# Shaping a nanobody against a Clostridium DUF3785 protein

Our target is a DUF3785 domain-containing protein from Clostridium: MIYKFKFEDKEYTLEEENLEYFANDENEELQEFDTEKVLELLSNSNEAEFQNAYYESCCSNCRAGKEEKKKVFDFLEFYFYAYGKNNKFITSSIDNQYDKKSFTRLNREGIVDKSYLVTVIVCKNCGMYSIEVEEFEL

Our starting binder is a 116-residue nanobody: QVQLVESGGGLVQPGGRLRLSCAASGFISSNYPMQWYRQSPGTERELVAAILGGNSFIDYGDSVKGRFTISRDNAKTTVYLEMNSLKPEDTATYYCSAYQNGQHYWGRGTQVTVSS

Predicted structure:
């Protein structure tokens, strides 16, 4: 699966070859939720809007800004929610299947029991990206 | 050190309006998720509204949807909750929360009382 987007004047391509890491929650790991699922969700959604983000560590691949002795480094970020039941992925905030029902509504209906924050982090210079998944109480 | 400070609570009549503010300091990124929760004595905390970085994906509790609006300023240091058509049932302590690096940060809360 390949996901492409533009930010300002630059196109970014997210695919397996330029993934740096996928970090699932250590204690409440979300099963059936991997990089391929994330790229599928992004590709099927028109709601992804990446924004500038600033980190205290440079990109591990290209190290842009380190030789210039910058204190913060340029990335793009996109956050969305993933919802699970019994530690398995059910749907997400960017998934079309549930007509954008809130976590609160889905939880009351017994469809989901846990929410996760998913962070997609992209190096603004080289396009290497990472995905972080953490349990997030809504 | 990370701090969240709520303001704007008070006493208001039914049908009235209030605007809550949550000022955040000590965060590096401006994109962190922020939320408003509320709690009345003897009840569990409930989600009022949530906003992700970049003003993407806003979620509201069912009881406030259509009446409350969450937003974030351009500098992303302050999150607002515009509360319209207030009802006695909205009486609660309102807490601002932010999430970064696996941790929730909480403000001390601001009281909203809706009463004749």
């Amino acid at each position: 699966m390949i996901y492409k987007f533009k930010f300002e004047d630059k196109e970014y391509t997210l695919e397996e070859e330029n993934l740096e890491y996928f970090a699932n929650d250590e204690n409440e790991e979300l099963q059936e939720f991997d990089t391929e699922k994330v790229l599928e969700l992004l590709s099927n959604s028109n709601e992804a809007e990446f924004q500038n983000a600033y980190y205290e560590s440079c990109c591990s691949n290209c190290r842009a800004g380190k030789e210039e002795k910058k204190k913060v480094f340029d990335f793009l970020e996109f956050y969305f929610y993933a919802y699970g039941k019994n530690n398995k992925f059910i749907t997400s905030s960017i998934d079309n299947q549930y007509d954008k029902k809130s976590f609160t509504r889905l939880n009351r209906e017994g469809i989901v029991d846990k929410s996760y924050l998913v962070t997609v982090i992209v190096c603004k210079n080289c396009g290497m990206y990472s995905i972080e998944v953490e349990e997030f109480e809504l | 050190q990370v701090q969240l400070v709520e303001s704007g609570g008070g006493l208001v009549q039914p049908g009235g309006r209030l605007r809550l503010s949550c000022a955040a300091s000590g965060f590096i990124s401006s994109n962190y998720p922020m939320q408003w929760y509320r709690q009345s004595p003897g009840t569990e905390r409930e989600l009022v509204a949530a906003i992700l970085g970049g003003n993407s994906f806003i979620d509201y509790g069912d009881s406030v949807k259509g009446r409350f609006t969450i937003s974030r300023d351009n500098a992303k240091t302050t999150v607002y909750l515009e509360m319209n058509s207030l009802k006695p049932e909205d009486t609660a302590t309102y807490y601002c929360s932010a999430y970064q690096n696996g941790q929730h940060y909480w403000g001390r809360g601001t009281q909203v009382t809706v009463s004749s």

The site spans the target's strands around Y54, Y79 and L117, its C-terminal residues E134 to L138, and a helix running through F103 and R108. The nanobody meets it with all three CDR loops and part of its framework. Numbering is sequential along each chain, with no antibody scheme. Every structure and binding outcome you'll meet here is computed, not measured.

## 1. S29N

We begin in CDR1, where the predicted binding outcome for S29N, compared with the starting design, is a gain. Serine only grazes the target's Y54 and E77. Asparagine rests against A53 and Y54 and hydrogen-bonds to the Y54 backbone, so its amide seems well placed to read this strand. We carry it forward.

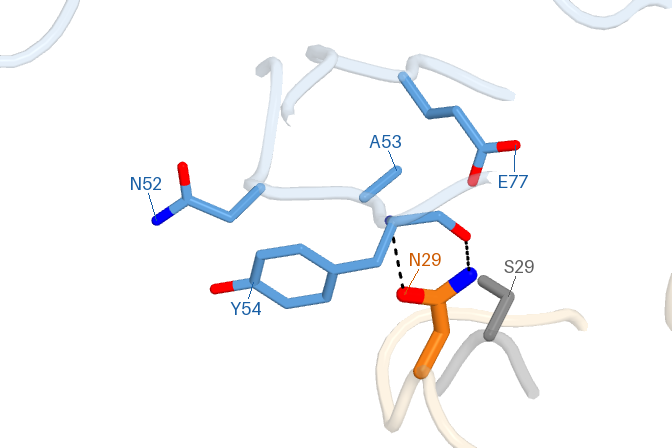
S29N near the target's A53, Y54 and E77, with the old side chain gray, the new one orange and target residues blue. Dashes in these pictures mark polar contacts in a single prediction; only those that persist from model to model count as bonds in the text.

## 2. N29W

Where N29W is made, predicted affinity slips below the best design so far. Tryptophan still lies against the target's A53 and Y54, but the backbone hydrogen bond disappears. Apparently a large ring cannot make up for it.

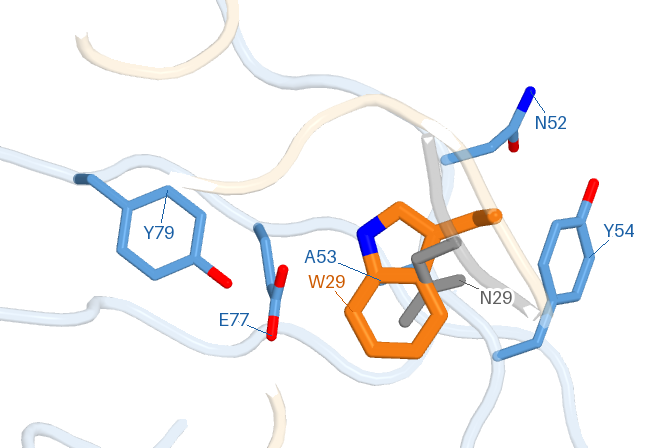
N29W beside the target's A53, Y54 and Y79.

## 3. N29I

Compared with the best design so far, the binder carrying N29I shows a large predicted loss of affinity. Isoleucine's branched hydrocarbon cannot hydrogen-bond, and it hardly reaches the target's Y54. Losing both the bond and the packing may explain why it fares so poorly. We keep asparagine.

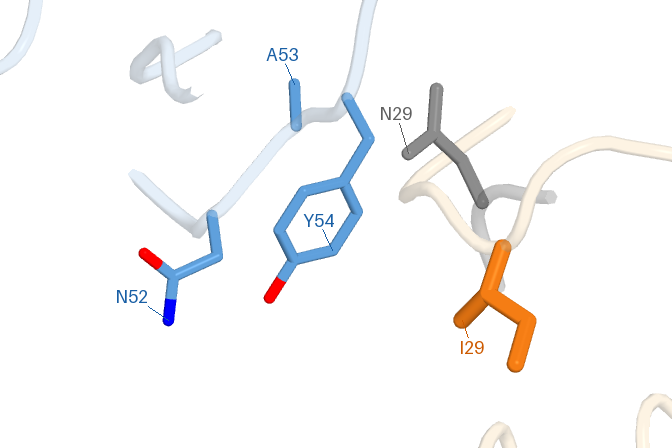
N29I with the target's N52, A53 and Y54.

## 4. H104Y

Now look at H104Y, in CDR3. The prediction is reduced binding. Like histidine, tyrosine sits against the target's F136, and it adds a hydrogen bond to the E137 backbone, while the binder's N31 picks up target Y79. These extra contacts don't explain the loss. Histidine stays.

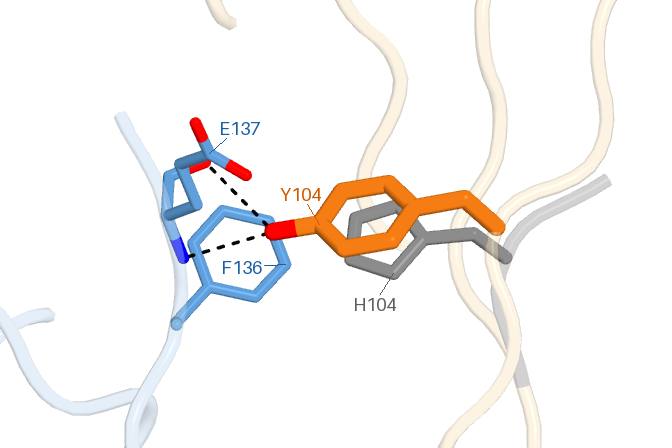
H104Y next to the target's F136 and E137.

## 5. N101Q

Once N101Q is made in CDR3, the binder is expected to grip more tightly than the best design so far. Asparagine only brushes the target's Y55. Glutamine, one carbon longer, leans on Y55 and hydrogen-bonds to the backbone of target Y54. The extra reach probably brings the amide to the strand that the binder's N29 already holds. We keep this substitution.

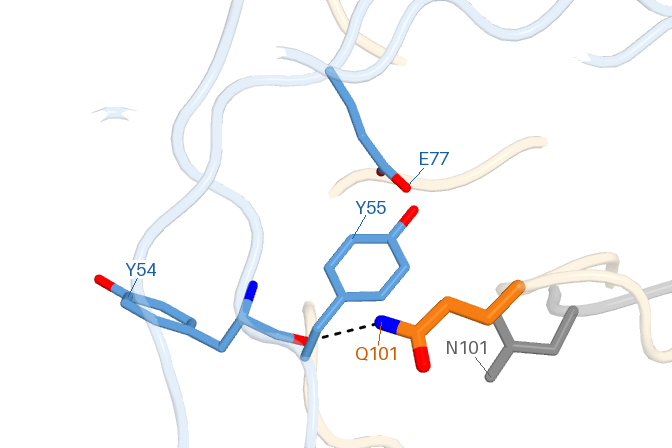
N101Q near the target's Y54, Y55 and E77.

## 6. A50K, D59I and Y99L

For A50K and D59I in CDR2, together with Y99L in CDR3, the computed outcome is a large loss. No reliable bound arrangement emerges, so we can only discuss the old contacts. The binder's A50 lies just within reach of target Y81 and L138, D59 holds target S102 and the F103 backbone, and Y99 covers target Y79, L117 and F136 while bonding to E134. Crowding or lost interactions could be responsible, but we can't single out a substitution. All three are dropped.

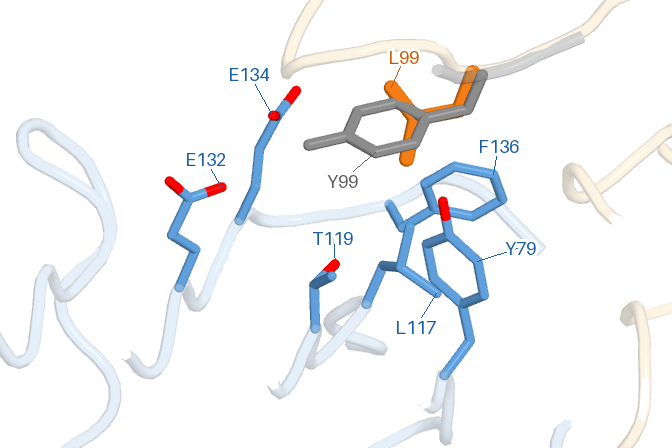
Y99L, laid onto the earlier design's pose, among the target's Y79, L117, E134 and F136.

## 7. F57Y

With F57Y in CDR2, predicted affinity is essentially preserved. Both rings sit against the target's Y81 and S93, and the new hydroxyl bonds to Y83. That bond may only repay the cost of taking the hydroxyl out of water. We stay with phenylalanine.

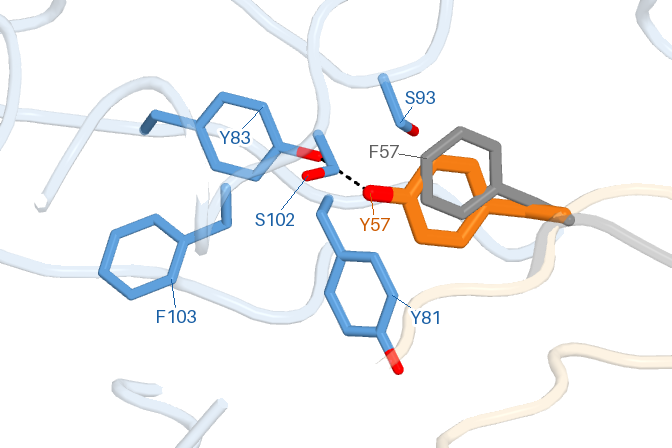
F57Y beside the target's Y81, Y83 and S93.

## 8. P33A

Against the best design so far, the binder with P33A in CDR1 shows a predicted loss of affinity. Proline nestles against the target's Y79 and L117, whereas alanine scarcely meets Y79. The binder's N31 gains contact with Y79, but that seems a poor replacement for proline's fit and rigidity. Proline remains.

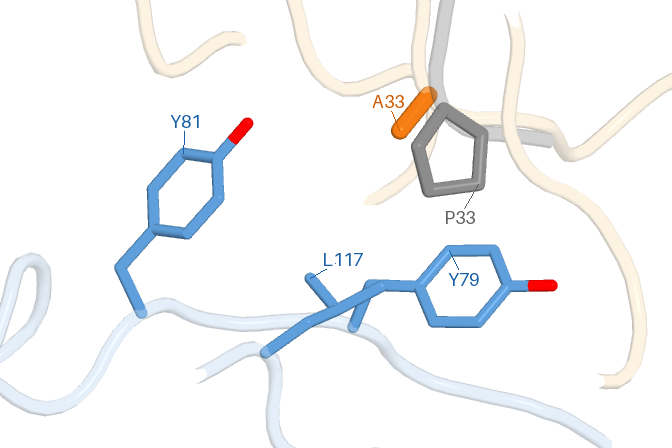
P33A facing the target's Y79, Y81 and L117.

## 9. S30D, G54S and G102R

Next come S30D, G54S and G102R, one in each CDR. The predicted call is enhanced binding. Binder position 30 has no lasting target contact before or after. At binder position 54, glycine skims the target's E49 and Q51, while serine hydrogen-bonds to Q51. At binder position 102, glycine grazes target E134, while arginine lies along E132 and forms a salt bridge with it.

A positive charge makes chemical sense beside these glutamates, but the substitutions arrive together, so none gets individual credit. All three go forward.

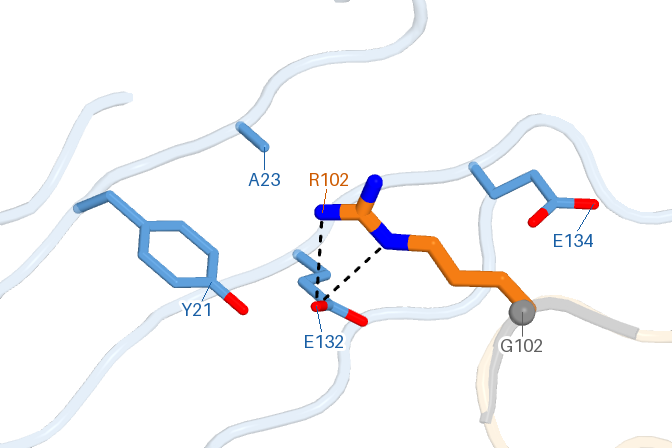
G102R near the target's Y21, E132 and E134.

## 10. Q35M

Once Q35M is made, at the end of CDR1, the modelled grip is far looser than in the best design so far. Methionine contacts the target's F136 just as glutamine does, and the binder's L52 gains contact with target L117. The contacts leave this result unexplained, though the amide might help organize the nanobody itself. We retain glutamine.

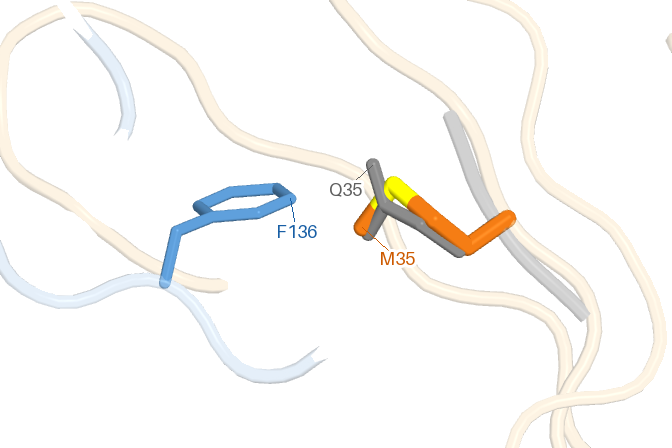
Q35M against the target's F136.

## 11. P33I

The predicted outcome for P33I, relative to the best design so far, is a large loss. Isoleucine keeps proline's contacts with the target's Y79 and L117, and the binder's N31 gains Y79. Elsewhere, though, the binder's I28, Y37 and R102 lose their packing against target V72, E137 and E132, respectively.

The bulkier side chain may be nudging the whole interface. With alanine also falling short, proline's particular size and shape seem to matter, and we keep it.

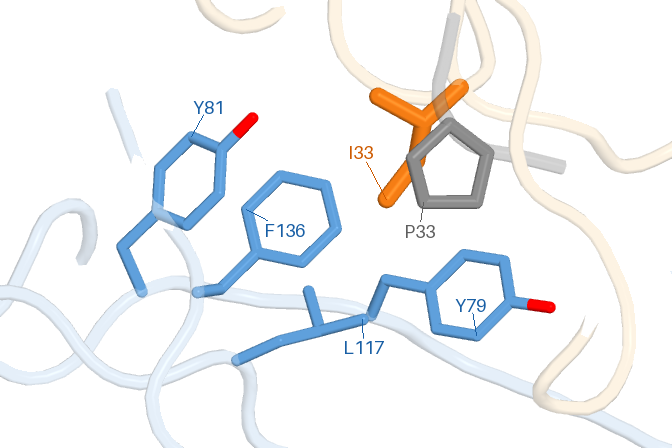
P33I among the target's Y79, Y81, L117 and F136.

## 12. Y99F

Where Y99F is made, computed affinity holds about steady. Phenylalanine covers the same target residues, Y79, L117, E134 and F136, but gives up the hydrogen bond to E134. This suggests that the ring contributes more than the hydroxyl. With nothing gained, tyrosine stays.

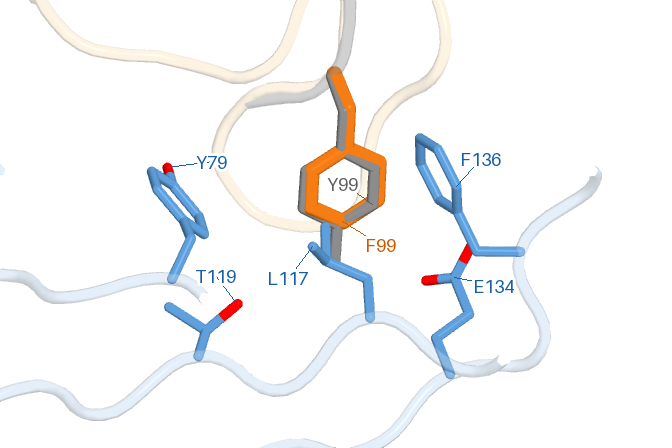
Y99F surrounded by the target's Y79, L117, E134 and F136.

## 13. Y32D

Compared with the best design so far, the binder carrying Y32D in CDR1 is predicted to lose affinity. Tyrosine makes only glancing contact with the target's Y79. Aspartate hydrogen-bonds to it, but also brings a negative charge close to target E77.

The binder's F27 and N31 gain packing on target Y54 and Y79, respectively, while I28 loses target Y54 and V72, and D59 loses its packing on target S102. Repulsion and a shifted loop plausibly outweigh the new bond. We leave this substitution behind.

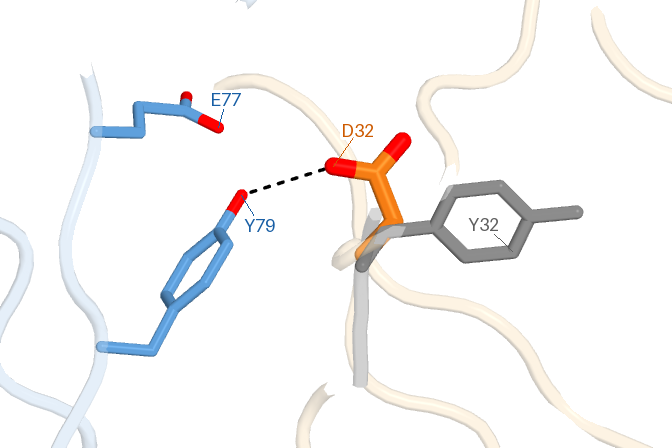
Y32D near the target's E77 and Y79.

## 14. I28L, S54T and D59P

Consider I28L in CDR1 with S54T and D59P in CDR2. The prediction is weaker binding. Leucine keeps isoleucine's contacts with the target's Y54 and V72. Threonine touches target Q51 without serine's hydrogen bond. Proline rests on target Y81, giving up aspartate's bonds to target S102 and the F103 backbone.

The binder's Y60 also loses its backbone bond to target T104, and D62 its packing on target R108. A weakened hold on the helix is a reasonable suspect, though we can't separate the substitutions. None is kept.

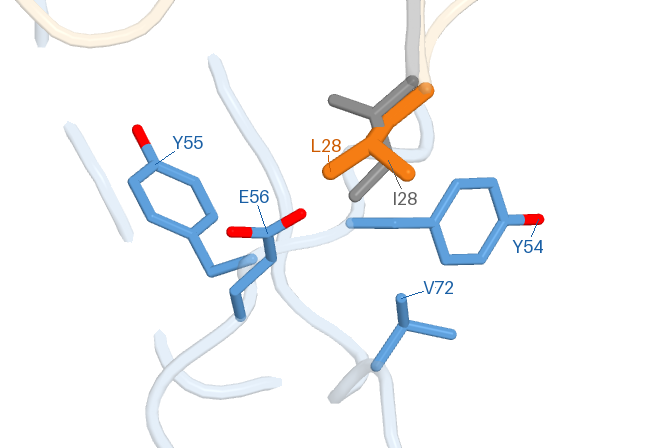
I28L beside the target's Y54, E56 and V72.

## 15. D59G

Once D59G is made, the binder is expected to hold on far more loosely than the best design so far. Aspartate packs against the target's S102 and hydrogen-bonds to both S102 and the F103 backbone. Glycine makes no stable contact, and the binder's D62 again loses packing on target R108.

Here position 59 changes alone. A carboxylate suits the exposed backbone amides at the start of a helix, so aspartate probably anchors this end of the site. That fits the predicted losses in both combinations that replace it. We keep D59.

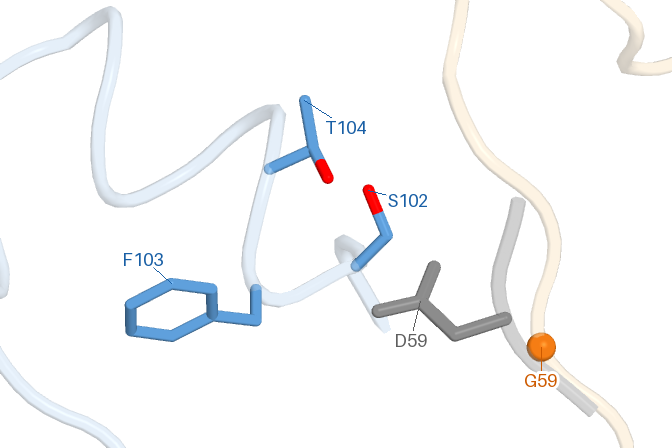
D59G next to the target's S102, F103 and T104.

## 16. N31F

For N31F in CDR1, the predicted outcome is a wash. Asparagine rests against the target's Q51, while phenylalanine only skirts Q51 and Y79, and the binder's Y99 loses packing on target E134. The ring seems to find no pocket to fill, and we don't adopt it.

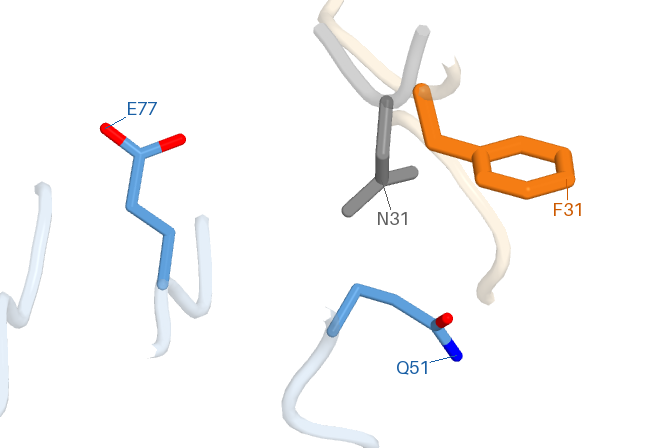
N31F near the target's Q51 and E77.

## 17. N31K

Where N31K is made, modelled affinity is about the same as in the best design so far. Lysine keeps asparagine's packing against the target's Q51 and adds a hydrogen bond through its own backbone, but forms no salt bridge. With an amide, a ring and a positive charge faring alike, this position appears tolerant. Asparagine stays.

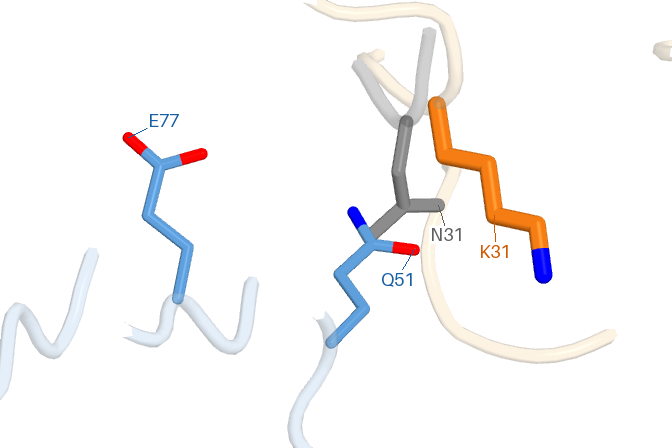
N31K with the target's Q51 and E77.

## What this target wants from a binder

The best design overall is design 9, carrying S29N, S30D, G54S, N101Q and G102R. It has a confidently modelled interface and is predicted to bind far better than our starting nanobody.

Here is its sequence: QVQLVESGGGLVQPGGRLRLSCAASGFINDNYPMQWYRQSPGTERELVAAILGSNSFIDYGDSVKGRFTISRDNAKTTVYLEMNSLKPEDTATYYCSAYQQRQHYWGRGTQVTVSS

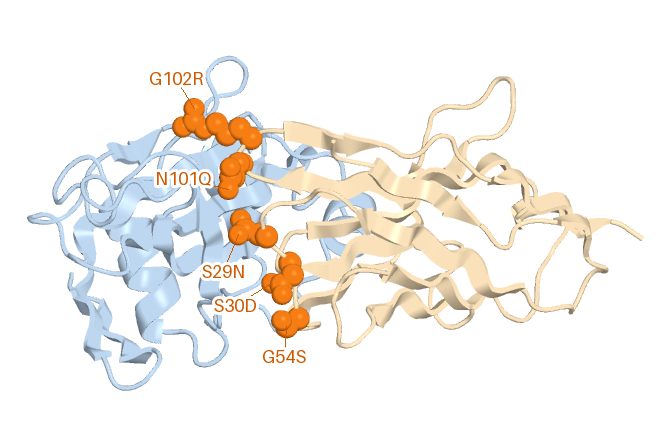
The final complex, with the target pale blue, the binder pale orange and side chains that differ from the start as orange spheres.

So what do the predictions favor? Along the target's Y54 strand, they favor amides that reach the backbone: asparagine at binder position 29 and glutamine at 101. Over the target's Y79, L117 and F136, they favor proline at binder position 33, glutamine at 35, histidine at 104 and an aromatic ring at 99. At the start of the target's helix, they favor the binder's D59.

The binder's S54 and R102 offer a hydrogen bond to target Q51 and a salt bridge to target E132, although their support comes only as a package with D30. Framework residues Y37, R45, L47 and D62 engage the target's tail and helix, but remain untested. Binder position 31 looks permissive, and a ring hydroxyl seems optional at 57 and 99.

The predictions argue against hydrophobic replacements at binder positions 29 and 35, shrinking or enlarging P33, removing the D59 carboxylate, and placing a negative charge beside the target's E77.